# Variants of a minibinder against a semialdehyde dehydrogenase NAD-binding domain

The target is a semialdehyde dehydrogenase NAD-binding domain-containing protein from Pseudomonadota.

Target sequence: MKTVLILGATGQVGQALLQLALQHPEISRVVAPTRRPLPPHANLDNPLVAYEALPEDATWWKADLALCGLGTTLRQAKSQAGFFRVDHDYVLAAAGLAQRAGTPAFDLVSSLGADASSRLFYLRTKGETEQALTTLGFA

Starting binder: SRDSRELAKGFTVRYLANVFQKAFEEGKEKLAKRIAAEMKRLLSQVSEEGRRKTVAAVRELWKARGKSEEEFQHMLKEVESGSEAAEKAAQ

Modelled complex:
């Protein structure tokens, strides 16, 4: 039986990942850190966090795998800097904490069409994030 | 561990199959082909056993949603050839 860490669980991608994890026969515990509370569930541990100041000493960074649904759009972020902060900085901060805690796998689910060499800022940012995640030593 | 890595990629593929189903039903062919290409990429990174388990799980999910075997085989065919179709659509 496995513990899954889900990041960005209030977003569109993250909510889908949460539902899949809560219904998965191999998963007995889901940890979903969020800014605002999620509906309660017997298998759900929902610590409240701010992604600007992630709790570095939390024991729940160690899971059997982490799934990341963090992401925003340029419209929602209202700037290129805000977009980069969510889609790159927050993702890598969480991945680094999970990796240091001993989580053996981290998958960024929202990276459709990622390519760091892309001329489009949106696709380049997502590609740079995926390249940086690979460097952290996950699968 | 390799088991955890394959489980994580399997989750992503199952999520993308849901997004593919929605995109296909909404007539968003370009998006559906891009999703299929990403599913192919992820499936190439797992063992043959991991791939079979993931594909079987998607098949059962689609069946439970009332999708026919023919619709599932269509999605699978798009995944197997997704990168070629995505490149053509980008031209």
């Amino acid at each position: 039986m496995k513990t899954v860490l889900i990041l960005g669980a209030t977003g569109q991608v993250g909510q889908a990942l949460l539902q899949l994890a809560l219904q998965h026969p191999e998963i007995s515990r889901v940890v979903a850190p969020t800014r605002r509370p999620l509906p309660p569930h017997a298998n759900l541990d929902n610590p409240l966090v701010a992604y600007e100041a992630l709790p570095e000493d939390a024991t729940w960074w160690k899971a059997d795998l982490a799934l990341c649904g963090l992401g925003t759009t340029l419209r929602q972020a209202k700037s290129q800097a805000g977009f980069f902060r969510v889609d790159h900085d927050y993702v890598l901060a969480a991945a680094g904490l999970a990796q240091r805690a001993g989580t053996p796998a981290f998958d960024l689910v929202s990276s459709l069409g990622a390519d760091a060499s892309s001329r489009l800022f949106y696709l380049r940012t997502k590609g740079e994030t995926e390249q940086a995640l690979t460097t952290l030593g996950f699968a | 561990s390799r088991d955890s890595r394959e489980l994580a990629k399997g989750f992503t593929v199952r999520y993308l199959a849901n997004v593919f189903q929605k995109a296909f039903e909404e007539g968003k062919e370009k998006l559906a082909k891009r999703i299929a290409a990403e599913m192919k990429r992820l499936l190439s990174q797992v063992s043959e056993e991991g791939r079979r388990k993931t594909v079987a799980a998607v098949r059962e999910l689609w069946k439970a949603r009332g999708k026919s075997e023919e619709e599932f085989q269509h999605m699978l065919k798009e995944v197997e050839s997704g990168s070629e179709a995505a490149e053509k659509a980008a031209q």

All structures and effects on binding here are computed rather than measured, with each outcome reflecting how favorable the predicted interface looks.

## 1. F11→E

F11→E, in the binder's first helix, makes predicted binding far weaker. The phenylalanine sits in a largely hydrophobic pocket formed by target L20, A21, H24, I27 and L67, whereas the glutamate variant cannot be placed reliably. The likely problem is the cost of stripping water from a carboxylate in such greasy surroundings. The starting design remains the incumbent, the best so far and the base for the next variant.

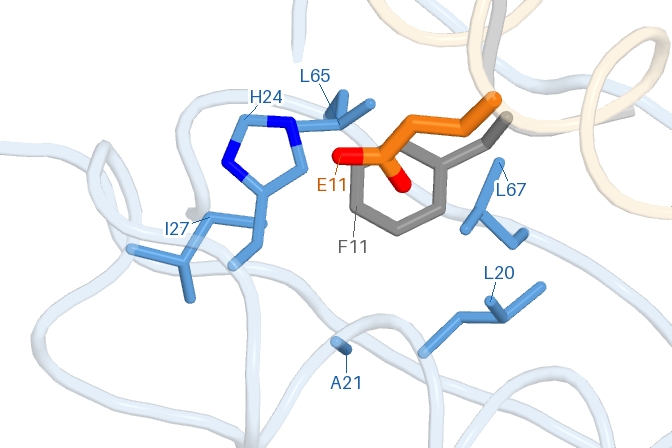
F11→E laid onto the earlier pose near target L20, A21, H24, I27, L65 and L67, with the old side chain gray, the new one orange and target residues blue. Throughout, dashed lines are the polar contacts of just the one model drawn; the text goes by what most predictions agree on, which may be fewer bonds.

## 2. D3→M

With D3→M, near the start of helix 1, predicted affinity is lower. The aspartate forms a salt bridge with target K2; with methionine, the binder's position becomes uncertain. A neutral side chain cannot keep that charge pair, which may help locate this end of the helix. D3 stays.

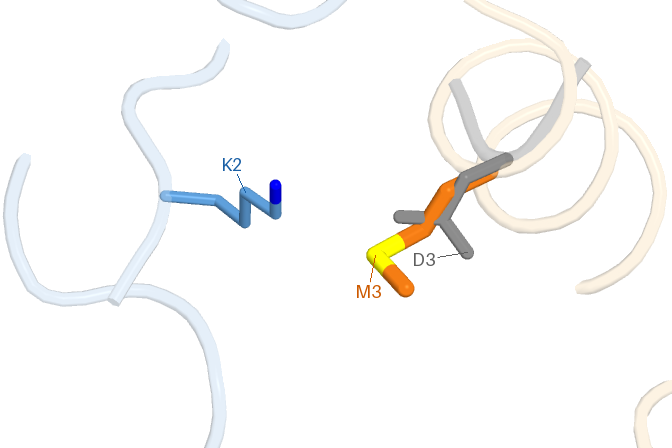
The binder's D3→M mutation, shown with target K2.

## 3. F11→Y

The F11→Y variant is a far poorer predicted binder and is dropped. Phenylalanine's packing against target L20, A21, H24, I27 and L67 gives way to a complex with no dependable arrangement. Tyrosine adds only a hydroxyl, so the pocket apparently lacks either the room for it or a suitable hydrogen-bond partner.

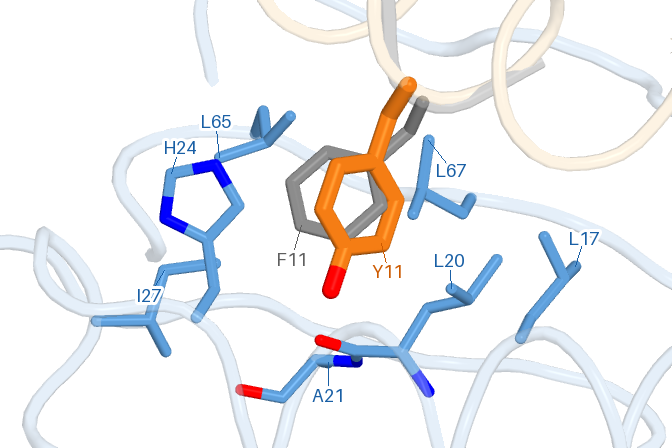
F11→Y superimposed on the earlier pose, among target L17, L20, A21, H24, I27, L65 and L67.

## 4. F11→L

Predicted affinity is higher with F11→L. Leucine keeps the contacts with target L20, H24 and L67 and gives up those with A21 and I27. The pose shifts, and binder L7, a helical turn away, now reaches target H24 and I27. A smaller hydrophobic side chain may let the helix settle so that the two leucines share the patch. This variant becomes the incumbent.

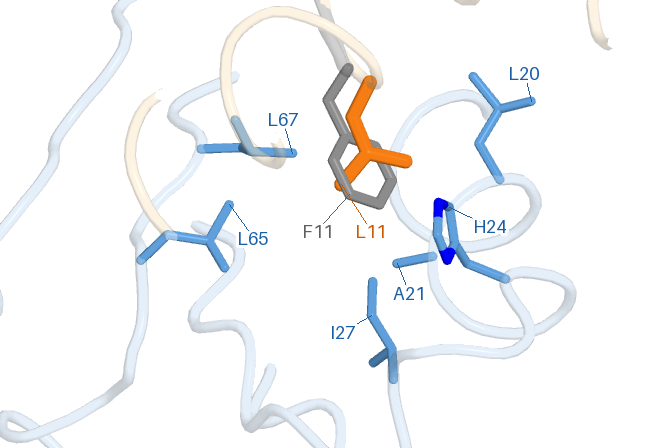
F11→L with target L20, A21, H24, I27, L65 and L67.

## 5. L7→D

L7→D, also in helix 1, is expected to give a much weaker binder. Leucine lies against target K2, H24, I27 and L65, while aspartate holds no lasting contact. The binder moves, its R5 leaving target A139 and its L11 leaving target L20 and H24. These wider losses suggest that L7 helps seat the whole helix, and the leucine is retained.

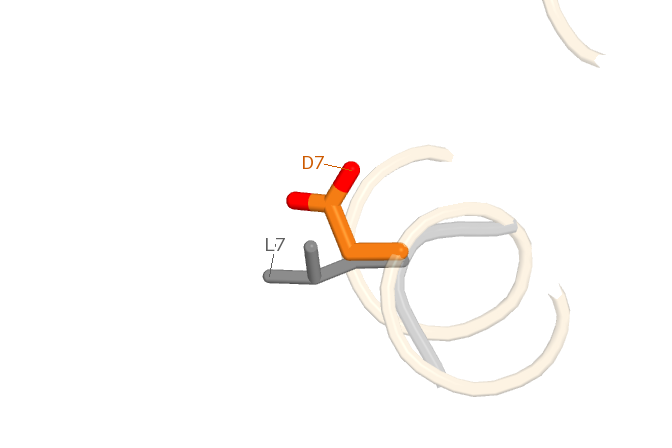
L7→D with the old binder laid onto the new pose and no target residue near enough to draw.

## 6. N18→L and E38→K

Together, N18→L in helix 1 and E38→K in helix 2 make a better predicted binder. N18 only grazes target L20, and L18 has no consistent partner in this model. E38 has none in the incumbent, but K38 rests against target L112.

Lysine's long aliphatic stem suits a leucine neighbor. The swap also removes a negative charge that lies near target E130 in the starting design. Either could help, as could leucine's preference for helices, so neither mutation can take the credit alone. Both are carried forward.

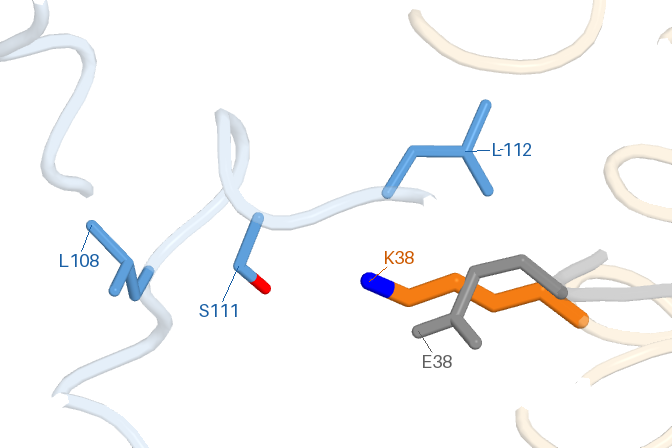
E38→K alongside target L108, S111 and L112.

## 7. L11→R

Predicted binding is far weaker after L11→R. Leucine contacts target L20, H24 and L67, but with arginine no trustworthy pose emerges. Both charges have now fared badly at this position, as has tyrosine, which points to a pocket that prefers a nonpolar occupant of moderate size. The incumbent stands.

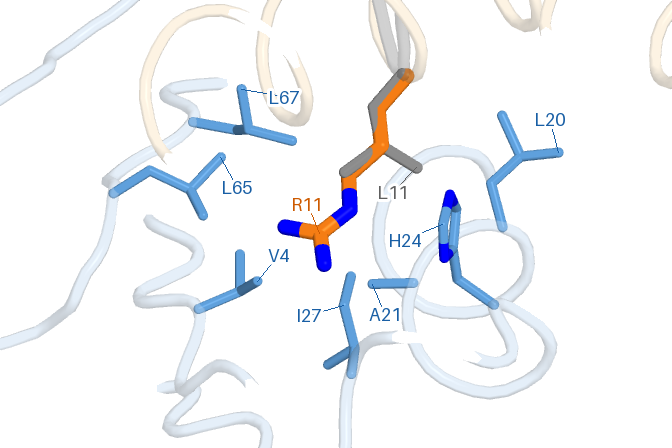
L11→R overlaid on the earlier pose, with target V4, L20, A21, H24, I27, L65 and L67.

## 8. A8→Y

The helix 1 mutation A8→Y gives much lower predicted affinity and is not kept. Alanine's methyl group sits against target L65, and tyrosine touches both L65 and D107. Touching more of the target need not mean fitting it better: a bulky ring probably crowds a spot where the helix approaches closely.

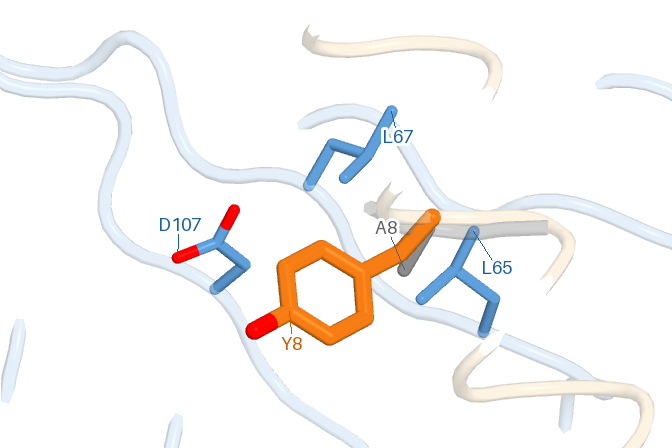
A8→Y next to target L65, L67 and D107.

## 9. A8→N and K38→I

Combining A8→N with K38→I yields a far poorer predicted binder. It adopts a different pose, in which binder position 8 trades target L65 for A105, and binder position 38 trades target L112 for V13 and V109. A larger, polar residue at 8 could unsettle helix 1, or isoleucine could draw helix 2 toward another hydrophobic patch. The effects cannot be separated, and neither mutation is retained.

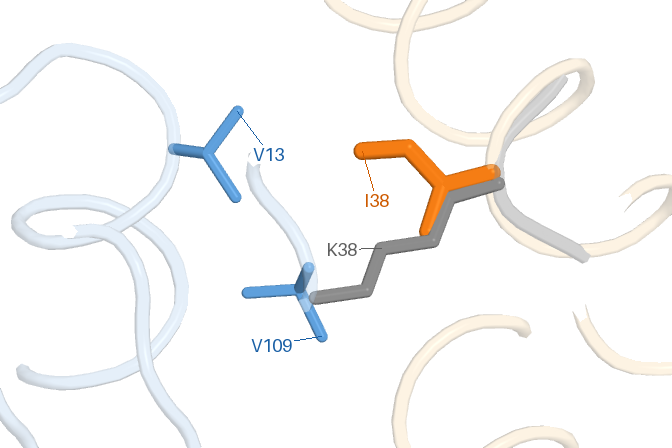
K38→I near target V13 and V109, with the old binder superimposed on the new pose.

## 10. D3→E and S4→H

With D3→E and S4→H at the start of helix 1, predicted binding is weaker. In the incumbent, D3 only brushes target K2, and S4 hydrogen-bonds to the backbone of target D64. The new E3 packs and forms a salt bridge with target K2, while H4 contacts target K2, D64 and P104 and hydrogen-bonds to D64.

However, binder L7 loses target I27. The larger pair may gain its contacts at the expense of hydrophobic packing farther along. The incumbent is unchanged.

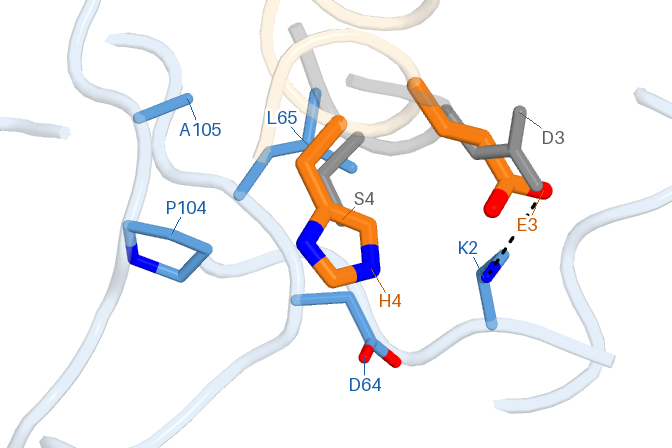
D3→E and S4→H with target K2, D64, L65, P104 and A105.

## 11. T12→A

T12→A, midway along helix 1, lowers predicted affinity. Threonine hydrogen-bonds to target D107, whereas alanine has no hydroxyl and makes only glancing contact with target D107 and V109. Binder K38 gains a hydrogen bond to target S111, but that apparently does not make up for the loss, so T12 stays.

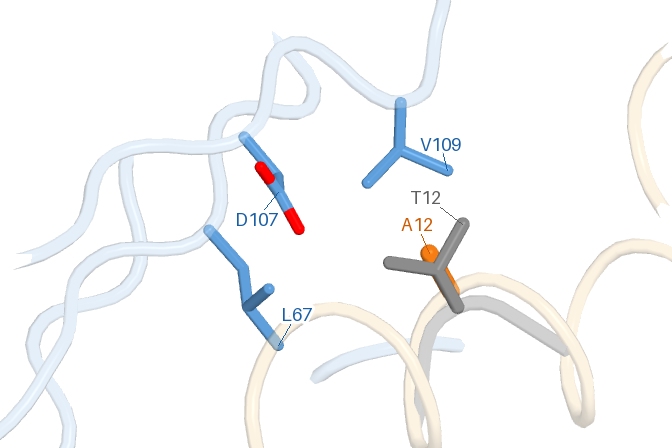
T12→A beside target L67, D107 and V109.

## 12. R14→M

The R14→M variant, another change in helix 1, is expected to be a stronger binder. Arginine lies against target L20 and hydrogen-bonds to target H24; methionine keeps only the L20 contact. Elsewhere, binder L11 gains target I27, while binder I35 loses target L112.

A flexible, uncharged side chain plausibly suits the rim of the hydrophobic pocket and lets L11 fit more fully, outweighing the lost hydrogen bond. This variant takes over as the incumbent.

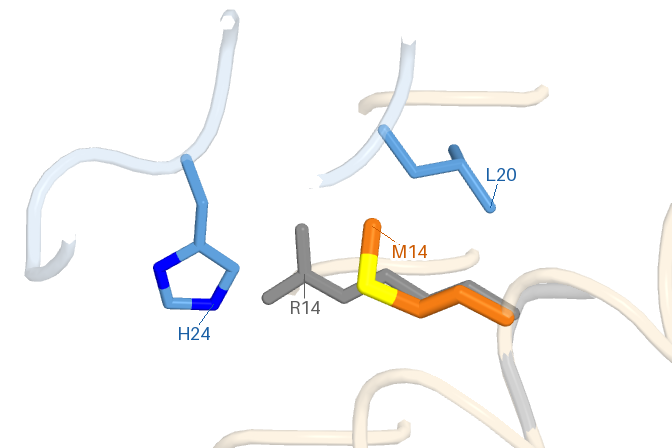
R14→M with target L20 and H24.

## 13. K22→L

Predicted affinity is far lower with K22→L, late in helix 1. Lysine just skims target Q12, whereas leucine packs against target L120 in a shifted pose. Binder T12 loses its packing with target V109, and the binder's terminal Q91 leaves target L123. The new hydrophobic contact may pull the binder away from a better overall fit. K22 is retained.

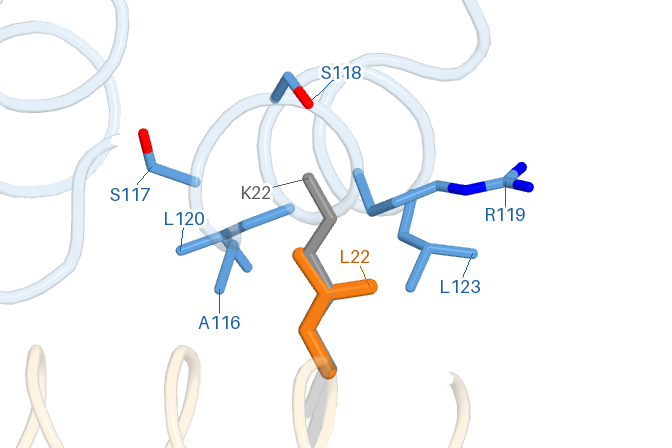
K22→L with the old binder laid onto the new pose, near target A116, S117, S118, R119, L120 and L123.

## 14. A8→K

A8→K produces a much poorer predicted binder and is set aside. Lysine keeps alanine's contact with target L65 and adds D107, but binder T12, K38 and Q91 lose their packing against target V109, L112 and L123, respectively. A positive charge beside an aspartate might look attractive, yet the side chain's size seems to matter more, as with tyrosine.

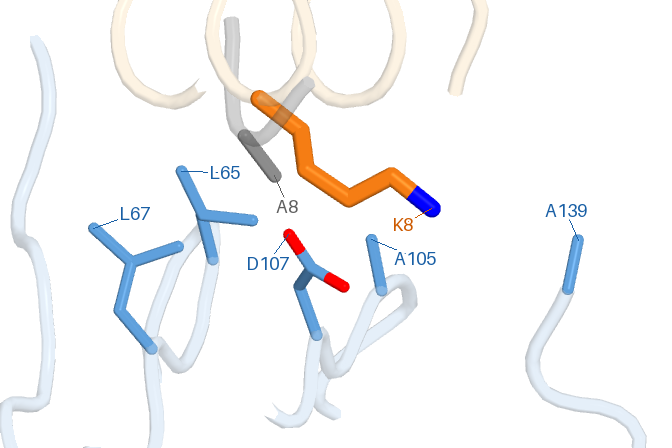
A8→K among target L65, L67, A105, D107 and A139.

## 15. L18→I

L18→I leaves predicted affinity essentially unchanged. In the current incumbent, L18 does rest against target L20, and isoleucine does the same. This helix 1 contact seems indifferent to where the hydrophobic side chain branches. With no gain, the leucine stays.

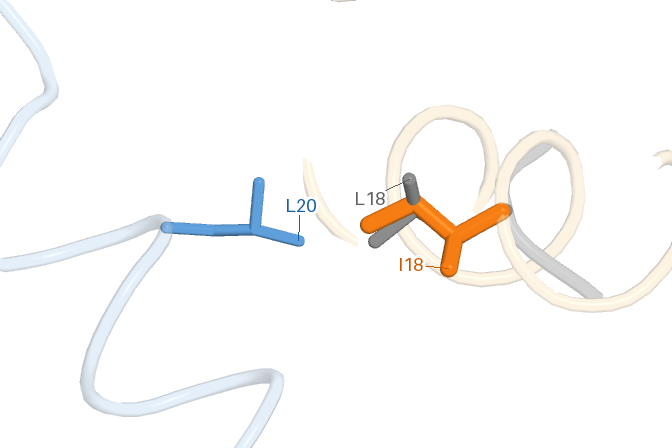
L18→I beside target L20.

## 16. K53→E

After the charge reversal K53→E in helix 3, predicted binding is about the same. Lysine forms a salt bridge with target E26, and glutamate instead puts two negative charges close together. The contacts would suggest a penalty and so do not explain the result, although water may screen this pair. The incumbent keeps K53.

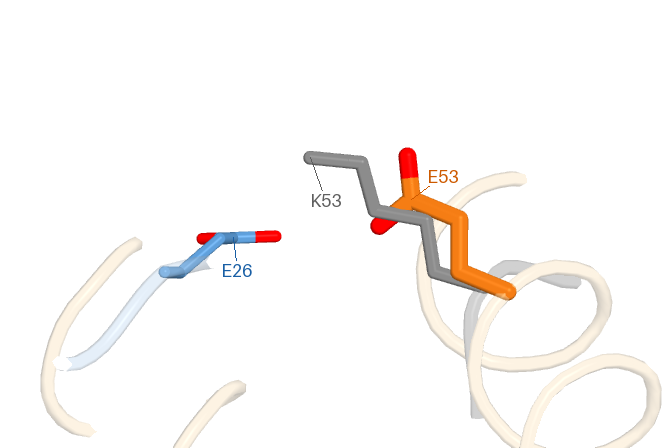
K53→E shown with target E26.

## 17. A8→D

A8→D is expected to make a weaker binder. Aspartate retains alanine's contact with target L65 but also presses against the like-charged target D107. Binder T12 loses its packing with target V109, and binder Q91 loses target L123. Despite the charge mismatch, the penalty is smaller than for lysine or tyrosine, consistent with size being the main constraint. Alanine is kept.

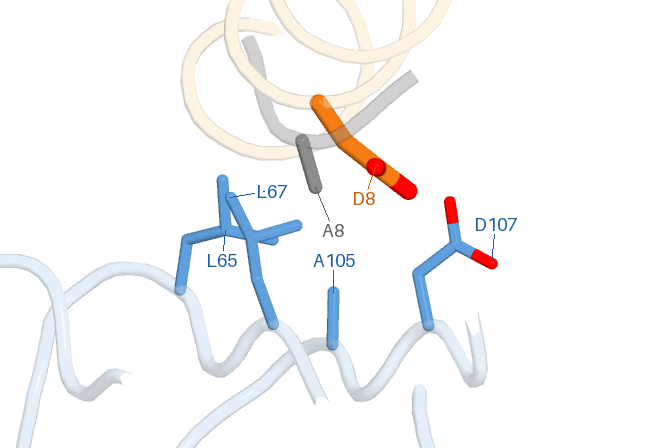
A8→D with target L65, L67, A105 and D107.

## 18. R52→E

The helix 3 variant R52→E is about as good a predicted binder as the incumbent. Neither arginine nor glutamate makes a persistent contact with the target, which probably explains why reversing the charge matters so little. The mutation is not carried forward.

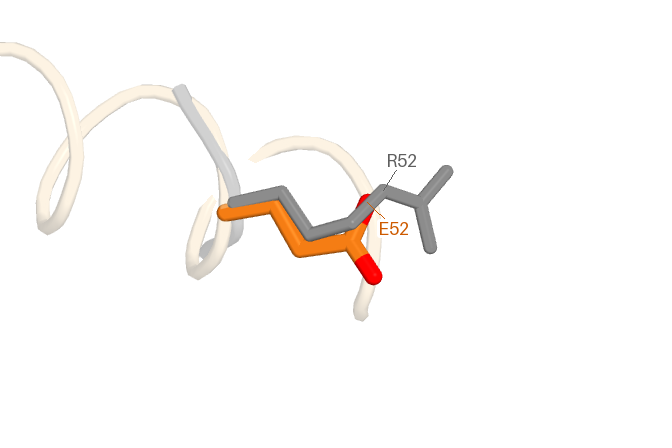
R52→E, with no target residue close enough to be shown.

## 19. I35→S

Predicted affinity holds roughly level with I35→S in helix 2. Both side chains make only marginal contact with target L112. Binder L31 now packs against that leucine and binder R34 hydrogen-bonds to its backbone, but R34 also approaches the like-charged target R119, and binder T12 loses its hydrogen bond to target D107. These gains and losses may cancel, and the incumbent stands.

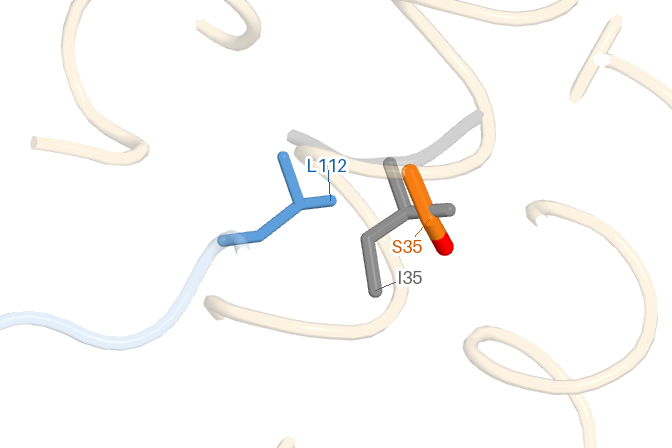
I35→S next to target L112.

## The final design

The best design overall carries F11→L, R14→M, N18→L and E38→K. It is a far better predicted binder than the start, and its interface is modelled with confidence.

Final sequence: SRDSRELAKGLTVMYLALVFQKAFEEGKEKLAKRIAAKMKRLLSQVSEEGRRKTVAAVRELWKARGKSEEEFQHMLKEVESGSEAAEKAAQ

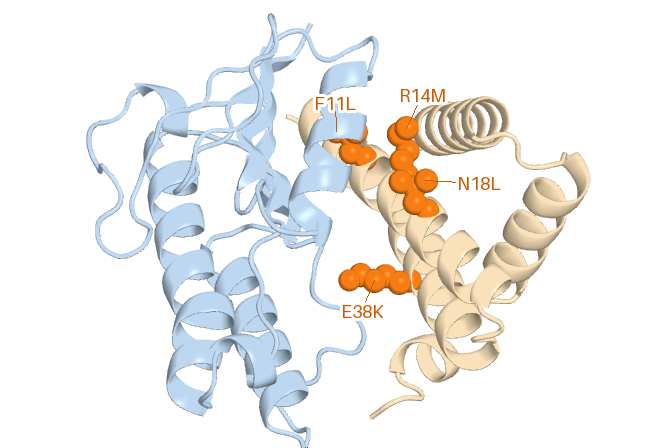
The whole final complex, with the target pale blue, the binder pale orange and side chains that differ from the start as orange spheres.

## What this target wants from a binder

The predictions favor a helix that lays medium-sized nonpolar side chains across the target patch of L20, H24, I27, L65 and L67. Binder L7 and L11 appear to be the anchors, with leucine preferred to phenylalanine at 11. Along the rim, at target L20, methionine is favored over arginine at binder position 14, and leucine or isoleucine serves at 18. The same helix does best with a small alanine at 8 and a threonine at 12 that can hydrogen-bond to target D107.

Around this core, binder S4 hydrogen-bonds to the backbone of target D64 and binder K38 meets target L112, though neither position is varied alone. Binder Y15 covers target V13, A16, L17 and V109, while binder L61 and Q91 touch target L20 and L123, respectively; their contributions are untested. Binder positions 35, 52 and 53 tolerate the changes tried.

The predictions argue against aspartate at binder position 7, a charge or tyrosine at 11, larger side chains at 8, methionine at 3 and leucine at 22. Several variants gain local contacts yet lose predicted affinity, so a new contact seems worth having only if helix 1 stays well seated on the hydrophobic patch.